The target was an Smr domain-containing protein from the Bacteroidota/Chlorobiota group.

Target sequence: MPGPKIKDDGSMVTLDLHGLRVDDAIEVTYDTLRLAQDRGRASLKVIHGSSTSGAGRRTIKSALYRLLDRGMLVGGHVHVMKQRSYFTLSLDLTASTDPTPIRLLDVW

Starting nanobody (VHH), numbered sequentially along the chain: QLQLVESGGGLVQAGGSMRLSCAASGTISSYAVGWHRQAPGKQRELVALIYNETTDYDDSVKGRFTISRDNTKNTVYLQMNSLKVEDTAVYYCAASPSFSSPVPYWGQGTQVTVSS

Predicted structure:
Amino acid sequence: MPGPKIKDDGSMVTLDLHGLRVDDAIEVTYDTLRLAQDRGRASLKVIHGSSTSGAGRRTIKSALYRLLDRGMLVGGHVHVMKQRSYFTLSLDLTASTDPTPIRLLDVW
Amino acid sequence: QLQLVESGGGLVQAGGSMRLSCAASGTISSYAVGWHRQAPGKQRELVALIYNETTDYDDSVKGRFTISRDNTKNTVYLQMNSLKVEDTAVYYCAASPSFSSPVPYWGQGTQVTVSS
Repeated sequence: MPGPKIKDDGSMVTLDLHGLRVDDAIEVTYDTLRLAQDRGRASLKVIHGSSTSGAGRRTIKSALYRLLDRGMLVGGHVHVMKQRSYFTLSLDLTASTDPTPIRLLDVW
Repeated sequence: QLQLVESGGGLVQAGGSMRLSCAASGTISSYAVGWHRQAPGKQRELVALIYNETTDYDDSVKGRFTISRDNTKNTVYLQMNSLKVEDTAVYYCAASPSFSSPVPYWGQGTQVTVSS
């Protein structure tokens, strides 16, 4: 059974939310975003799967999209690129960059 | 009420190997489980994590330690190879019923002492 993953190349952080419950996926996304901003990453890619809310059941995708649409995940100045199974946030660059890779155990 | 009991600690020479066990009083197959350690005078640090098929490690132990799970025994293991004096610590098992639970269940700890 696949589980969540984080890859961090120092510029883009890729967060794969596979295997998380929806509420956990929301929490991990917020924590990873905070670390990506704190460590000066240029972007955050969030892989959430392609399933949409069709029959009233909440998915990771539908929950995150609701947060995005309400400005509750990022401010309106942040560029969001949405795709079928992921979205990418273009983050504000800081004056300092921490090269320490963001890992899954950092957001557990 | 989940209870965790660590075992397998003791004295080992540098370069040696040791396997720690974390036995749970109930089913933990869906839990996030981590091994933490605390050396004297230092803060407790997470060194290994297992959740479903995903594992992750602190850089200080990557390549030397392996976390694994036997769901038929409700037990999580930490295989520690190429042990260093710096690995000397009390090792604690922690288990959370969901990945983002704020307060995991903790074991009592098992002492690992690595002599030069």

All structures and binding effects described here were computed, and would need experiments to confirm them.

The first variant combined Y57S and F99H. Binder Y57, in CDR2, had only grazed target R103 and L105. F99, in CDR3, had rested against target L20, D24, V28, L104 and W108, with its backbone hydrogen-bonded to D24 and W108. This binder was predicted to bind far less avidly than the starting design, which remained the template. No reliable complex emerged, so the new contacts were unknown. Histidine may have been too polar for a largely hydrophobic patch, although Y57S could also have contributed.

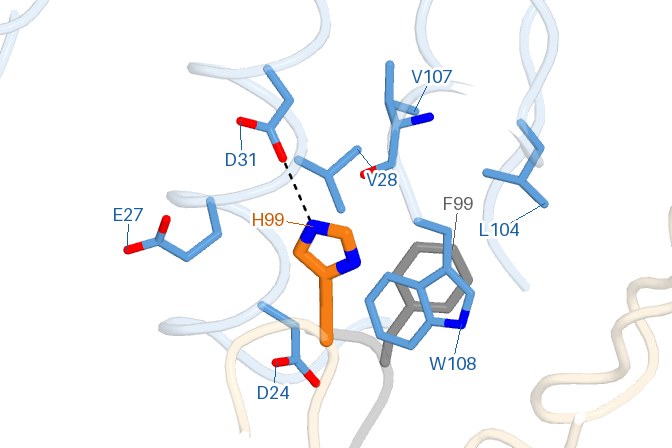
F99H near target D24, V28, L104 and W108, with the old side chain in gray, the new one in orange and target residues in blue. The close-ups each come from a single predicted structure, whose polar contacts are dashed; only those that persist from model to model count as bonds in the text.

S98R and F99I changed two neighbours in CDR3. S98 had brushed target D24, while F99 had filled the patch around target L20, V28 and W108. In this variant, the modelled interaction was greatly weakened, and the binder could not be placed with confidence. Isoleucine is hydrophobic but lacks a broad, flat ring, and arginine adds bulk and charge, so either might have disturbed the loop's fit.

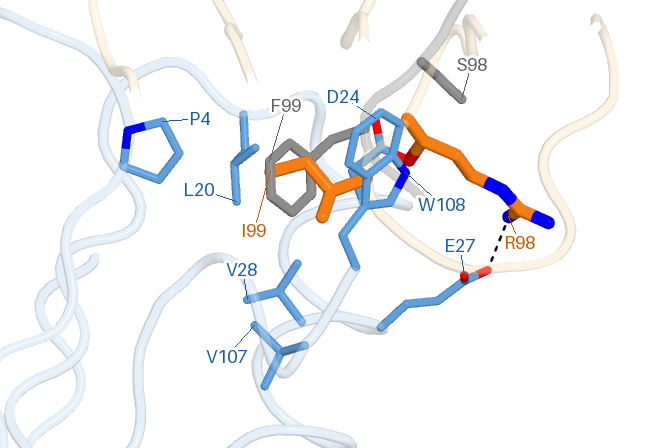
F99I and S98R with target L20, D24, E27, V28 and W108.

Next came L49F and E53Y, both in CDR2. L49 had lain against target L104, L105 and W108, and E53 had held target M1 through packing and hydrogen bonds. With these substitutions, the predicted interaction was severely undermined. The binding geometry was left unresolved. The two larger rings may have crowded their partners, but their effects could not be separated.

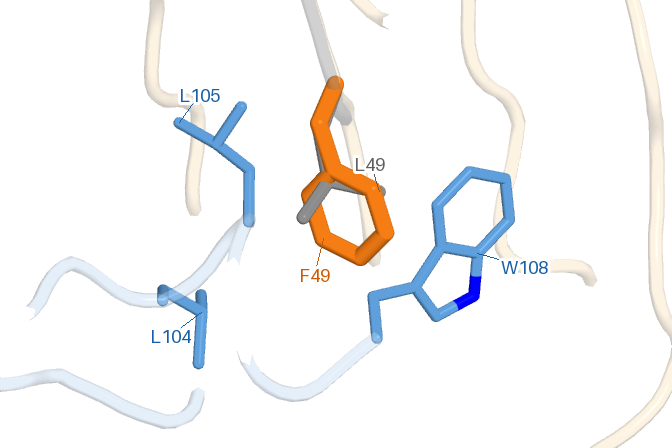
L49F, overlaid on the template's pose, with target L104, L105 and W108.

T54W replaced a CDR2 threonine that had touched target G3 and hydrogen-bonded to the backbone of G3 and P4. The computed verdict was a binder likely much looser than the template, with no dependable bound arrangement. Tryptophan probably could not reproduce the bonds of a small hydroxyl group lying so close to the target's main chain.

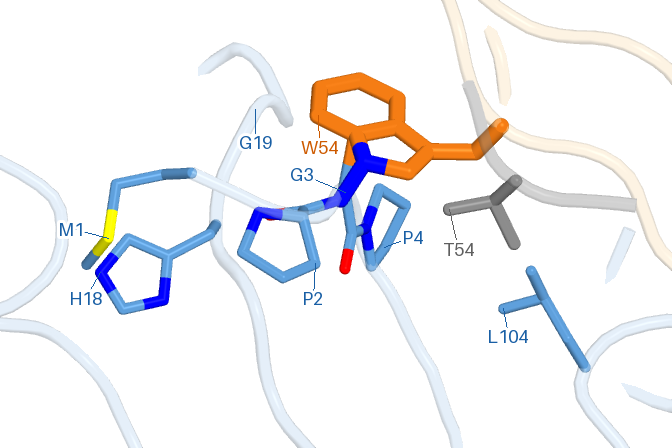
T54W among target M1, P2, G3, P4 and G19.

Another CDR2 variant paired L49K with N52D. L49 had met the hydrophobic group of target L104, L105 and W108, whereas N52 had only skimmed target M1, P2 and G19. The pair was predicted to make a far looser binder than the template, and gave no trustworthy structure. Burying a charged lysine among hydrophobic side chains is usually costly, which offered one explanation without excluding a role for the aspartate.

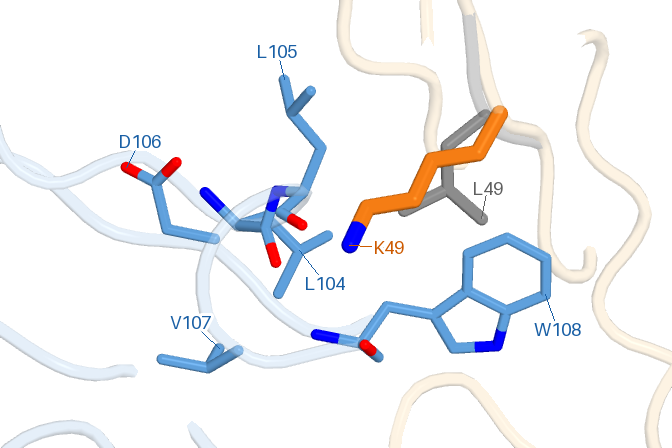
L49K, overlaid on the template's pose, near target L104, L105 and W108.

N52R and P102R introduced two arginines. N52 had made glancing contact with target M1, P2 and G19, and P102, in CDR3, had no steady partner. With both substitutions, the complex was expected to be far more stable. R52 lay along target M1, P2, G3 and G19 and hydrogen-bonded to the G19 backbone, while R102 made no lasting contact. The long arginine at 52 probably bridged a gap that asparagine could scarcely span, though neither substitution was tested alone. This variant became the template.

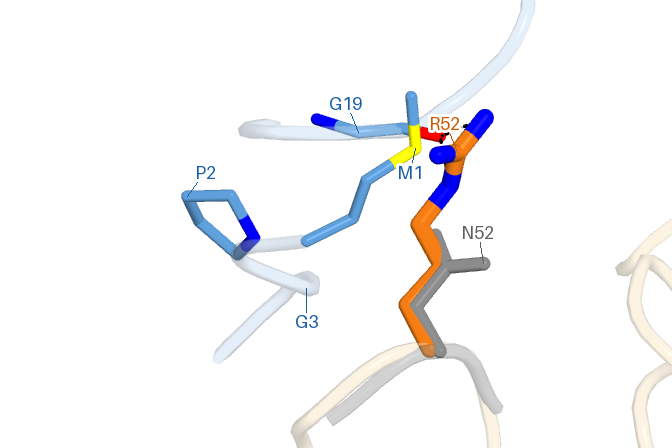
N52R with target M1, P2, G3 and G19.

D56F and A94S were made on that background. D56, in CDR2, had touched target L104 and L105 and hydrogen-bonded to their backbone, and A94, in CDR3, had grazed target W108. The resulting binder was predicted to bind much less avidly than the template, and its position on the target was uncertain. A phenyl ring cannot replace a carboxylate as an acceptor for backbone amides, so D56F seemed the likelier cause.

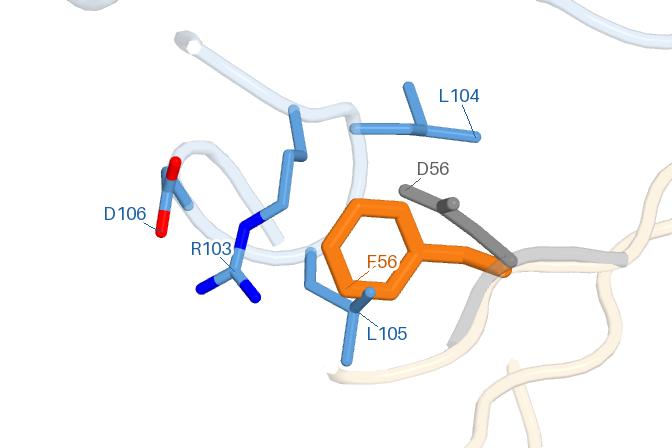
D56F, overlaid on the template's pose, with target R103, L104, L105 and D106.

S98G removed a CDR3 side chain that had lightly touched target R21 and D24. In this variant, the computed interaction was strengthened. G98 kept the same faint contacts, but its neighbours shifted. Binder F99 gained contact with target V107, while losing its packing against D24 and its backbone hydrogen bond to W108. The backbone of binder S100 switched its hydrogen bond from target D24 to W108. Glycine's flexibility may have let the loop settle more comfortably, and S98G joined the two arginines in the template.

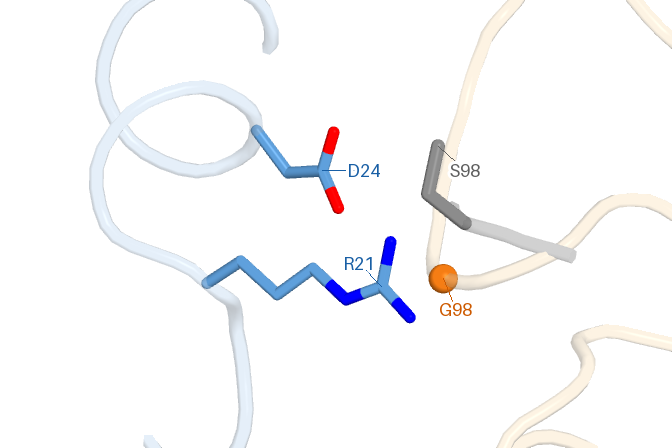
S98G beside target R21 and D24.

Y57K exchanged the CDR2 tyrosine at the fringe of target R103 and L105. The predicted interaction was essentially undisturbed. K57 brushed the same two residues, suggesting that this position contributed little and could accept a quite different side chain. The template kept Y57.

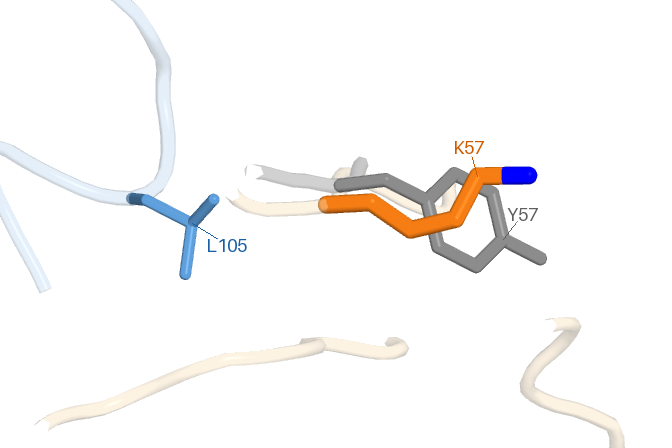
Y57K beside target L105.

L49M and S100L came next. L49 had contacted target L104, L105 and W108, and S100 had bonded to W108 through its backbone. The calculation pointed to a much looser binder than the template. M49 retained only W108, while L100 reached target D24, E27, V28 and W108. Binder F99 gained target P4, and binder R102 formed a salt bridge with target E27. However, binder H36 lost its contact with W108, T54 its hydrogen bond to G3, and D56 its packing against L104. The new CDR3 contacts apparently could not compensate for a poorer fit along CDR2 and the framework.

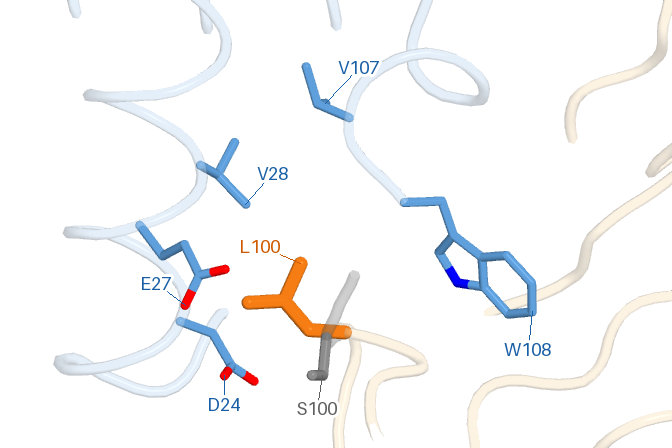
S100L with target D24, E27, V28, V107 and W108.

T54L altered the threonine that both touched target G3 and P4 and hydrogen-bonded to their backbone. It was predicted to make the binder far looser than the template. L54 still touched both residues, but the hydrogen bonds were gone. Binder L49 also lost target L104 and L105, and binder R52 lost target P2. A new salt bridge from binder D59 to target R103 and hydrogen bonds from binder S100 and S101 to target E27 did not make up the difference. Together with T54W, this suggested that the position needed threonine's hydroxyl, its small size, or both.

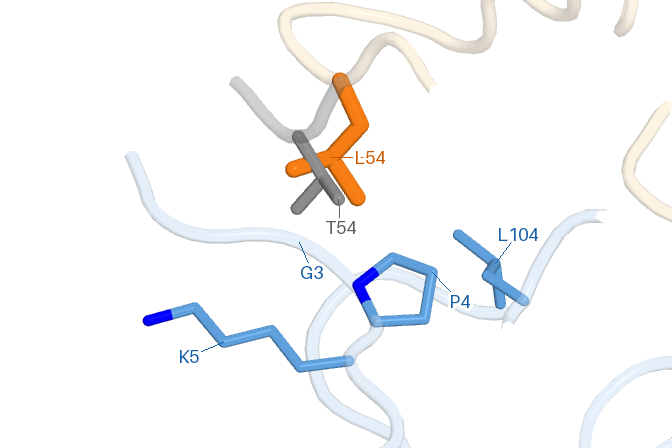
T54L with target G3, P4, K5 and L104.

F99I was then combined with V103L in CDR3. In this template, F99 had nestled among target L20, V28, L104, V107 and W108, and binder V103 had leaned on W108. With these substitutions, the complex was expected to be much less stable. No convincing bound structure was obtained. Both changes preserved hydrophobic character, so side-chain shape probably mattered at one or both positions.

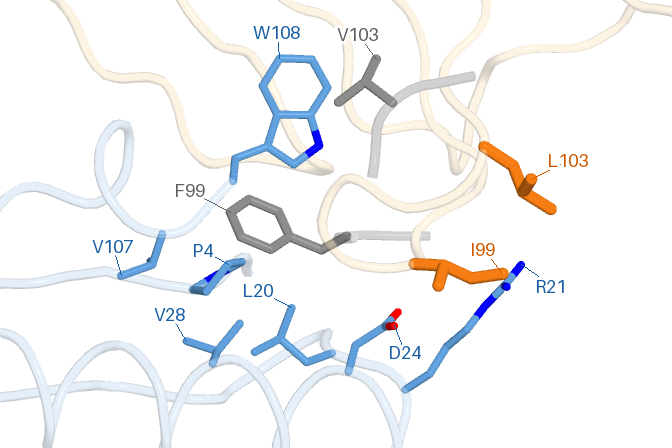
F99I and V103L, overlaid on the template's pose, near target L20, V28, V107 and W108.

T54Y and F99V changed the threonine bonded to target G3 and P4 and the ring seated between target L20 and W108. This binder was predicted to bind far less avidly than the template, and its contacts could not be established. Tyrosine carries its hydroxyl much farther out than threonine does, and valine fills less space than phenylalanine, so both sites may have suffered.

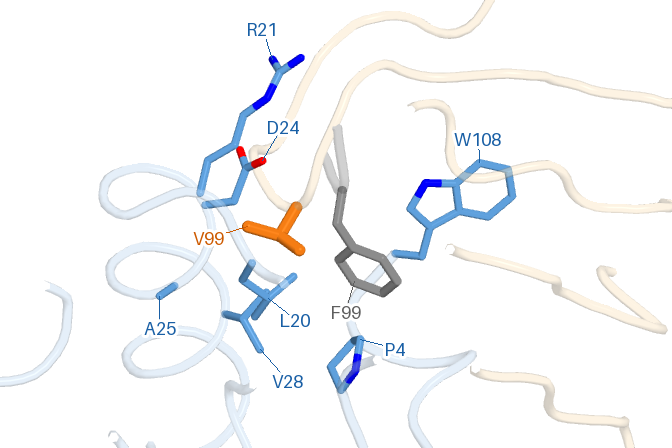
F99V, overlaid on the template's pose, near target L20, D24, V28 and W108.

G34F added a side chain at a CDR1 glycine that had just reached target W108. In this variant, the modelled interaction was sharply weakened, and no clear binding mode appeared. The absence of a side chain at 34 may have left room for the target's tryptophan or for neighbouring binder residues, room that a phenyl ring would have occupied.

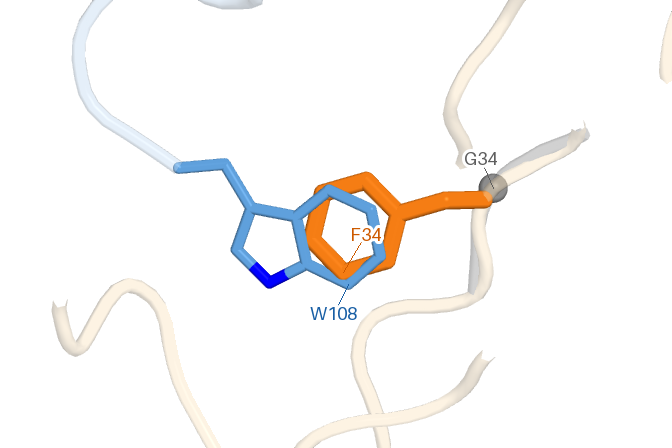
G34F, overlaid on the template's pose, beside target W108.

T54R was paired with S96Y. T54 had bonded to the backbone of target G3 and P4, while S96, in CDR3, had touched and hydrogen-bonded to target W108. Owing to the pair, the computed interaction was badly undermined. The model offered no reliable contacts to inspect. Each substitution replaced a small hydroxyl-bearing residue with a large one, plausibly disrupting close-range hydrogen bonds.

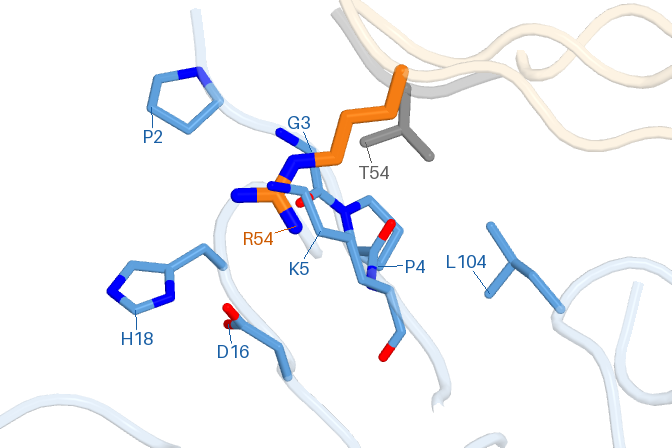
T54R, overlaid on the template's pose, near target P2, G3, P4 and K5.

Y51H and F99I changed two aromatic residues. Y51, in CDR2, had rested on target P4 and L20 and hydrogen-bonded to the G19 backbone, and F99 had occupied the adjoining hydrophobic patch. The prediction was a binder likely far looser than the template, without a well-defined complex. Histidine may have been too short to reach G19, although F99I, present in earlier unfavorable variants, could have accounted for the loss.

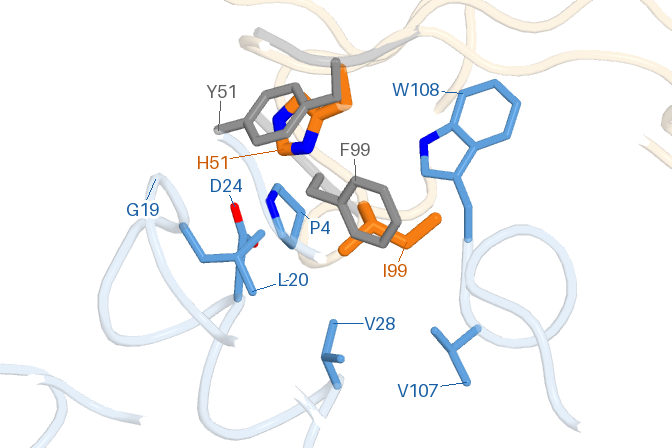
F99I and Y51H, overlaid on the template's pose, with target P4, G19, L20, V28 and W108.

R52Y was also tried with F99I. R52 had stretched along target M1, P2 and G3 and bonded to the G19 backbone, while F99 had contacted the patch around target V28 and W108. Together the substitutions were expected to loosen binding greatly relative to the template. The binder's placement was again uncertain. Losing arginine's reach may have hurt, but the accompanying F99I prevented any separate judgment of tyrosine at 52.

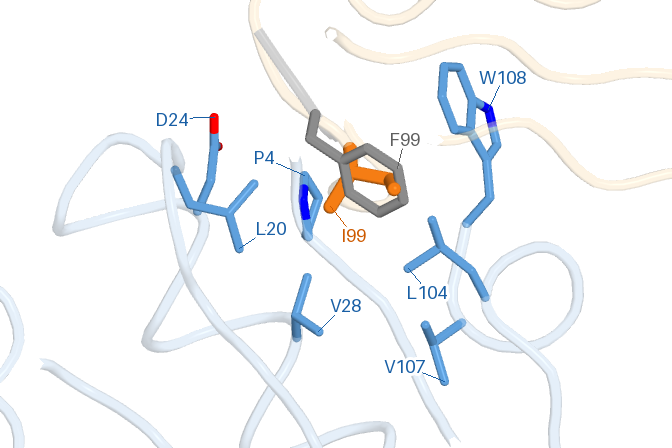
F99I among target L20, V28, L104, V107 and W108.

Y51F removed only the hydroxyl from the tyrosine that touched target P4 and L20 and bonded to the G19 backbone. With this substitution, the complex was predicted to be far less stable. F51 kept the contacts with P4 and L20 but lost the hydrogen bond. Because the ring's contacts survived, that bond was probably an important part of the tyrosine's contribution.

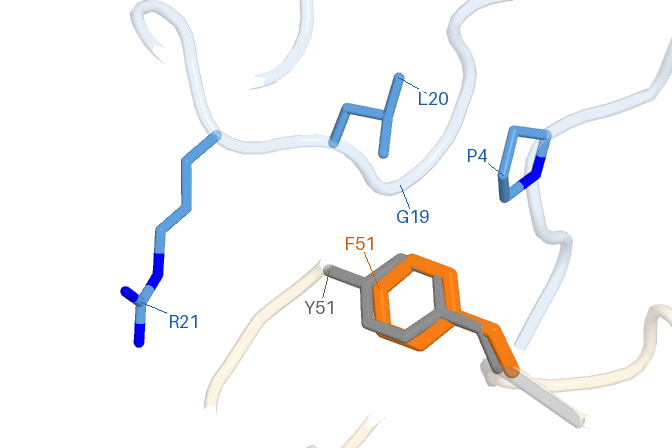
Y51F with target P4, G19, L20 and R21.

The best design overall carried N52R, S98G and P102R. It had a confidently modelled interface and was predicted to bind far better than the starting nanobody.

Final sequence: QLQLVESGGGLVQAGGSMRLSCAASGTISSYAVGWHRQAPGKQRELVALIYRETTDYDDSVKGRFTISRDNTKNTVYLQMNSLKVEDTAVYYCAASPGFSSRVPYWGQGTQVTVSS

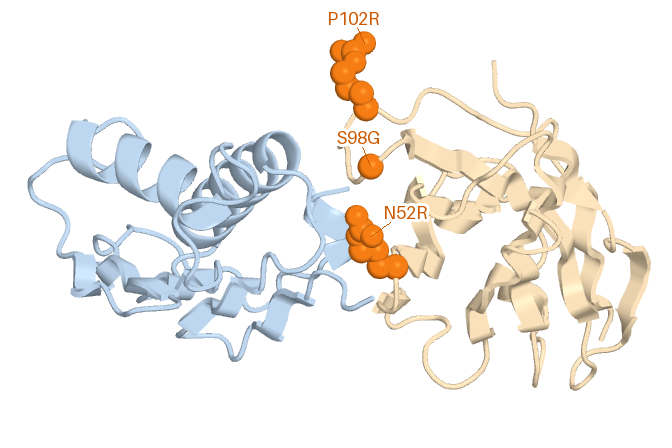
The final complex, with the target in pale blue, the binder in pale orange and the substituted positions N52R, S98G and P102R as orange spheres.

The predictions favored a binder whose CDR2 hydrogen-bonded to the target's exposed backbone. That meant tyrosine at 51 and arginine at 52 for target G19, a small threonine at 54 for target G3 and P4, and aspartate at 56 for target L104 and L105. Binder E53 held target M1, and binder D58 formed a salt bridge with target R103. Single substitutions gave the clearest support to Y51 and T54, whereas the benefit of R52 was seen only together with R102.

The predictions also favored a closely fitted, mostly hydrophobic surface around target L104, L105 and W108. Binder A32, H36, L46, L49, S96 and V103 supplied it, along with F99, whose ring extended to target L20 and V28. Leucine at 49 and phenylalanine at 99 appeared worth keeping, although each was replaced only in paired substitutions. Glycine was preferred to serine at 98, and position 57 tolerated lysine. The changes to avoid, by these estimates, were bulk at 34 or 54, loss of the hydroxyl at 51, and extra CDR3 contacts gained at the expense of the CDR2 fit.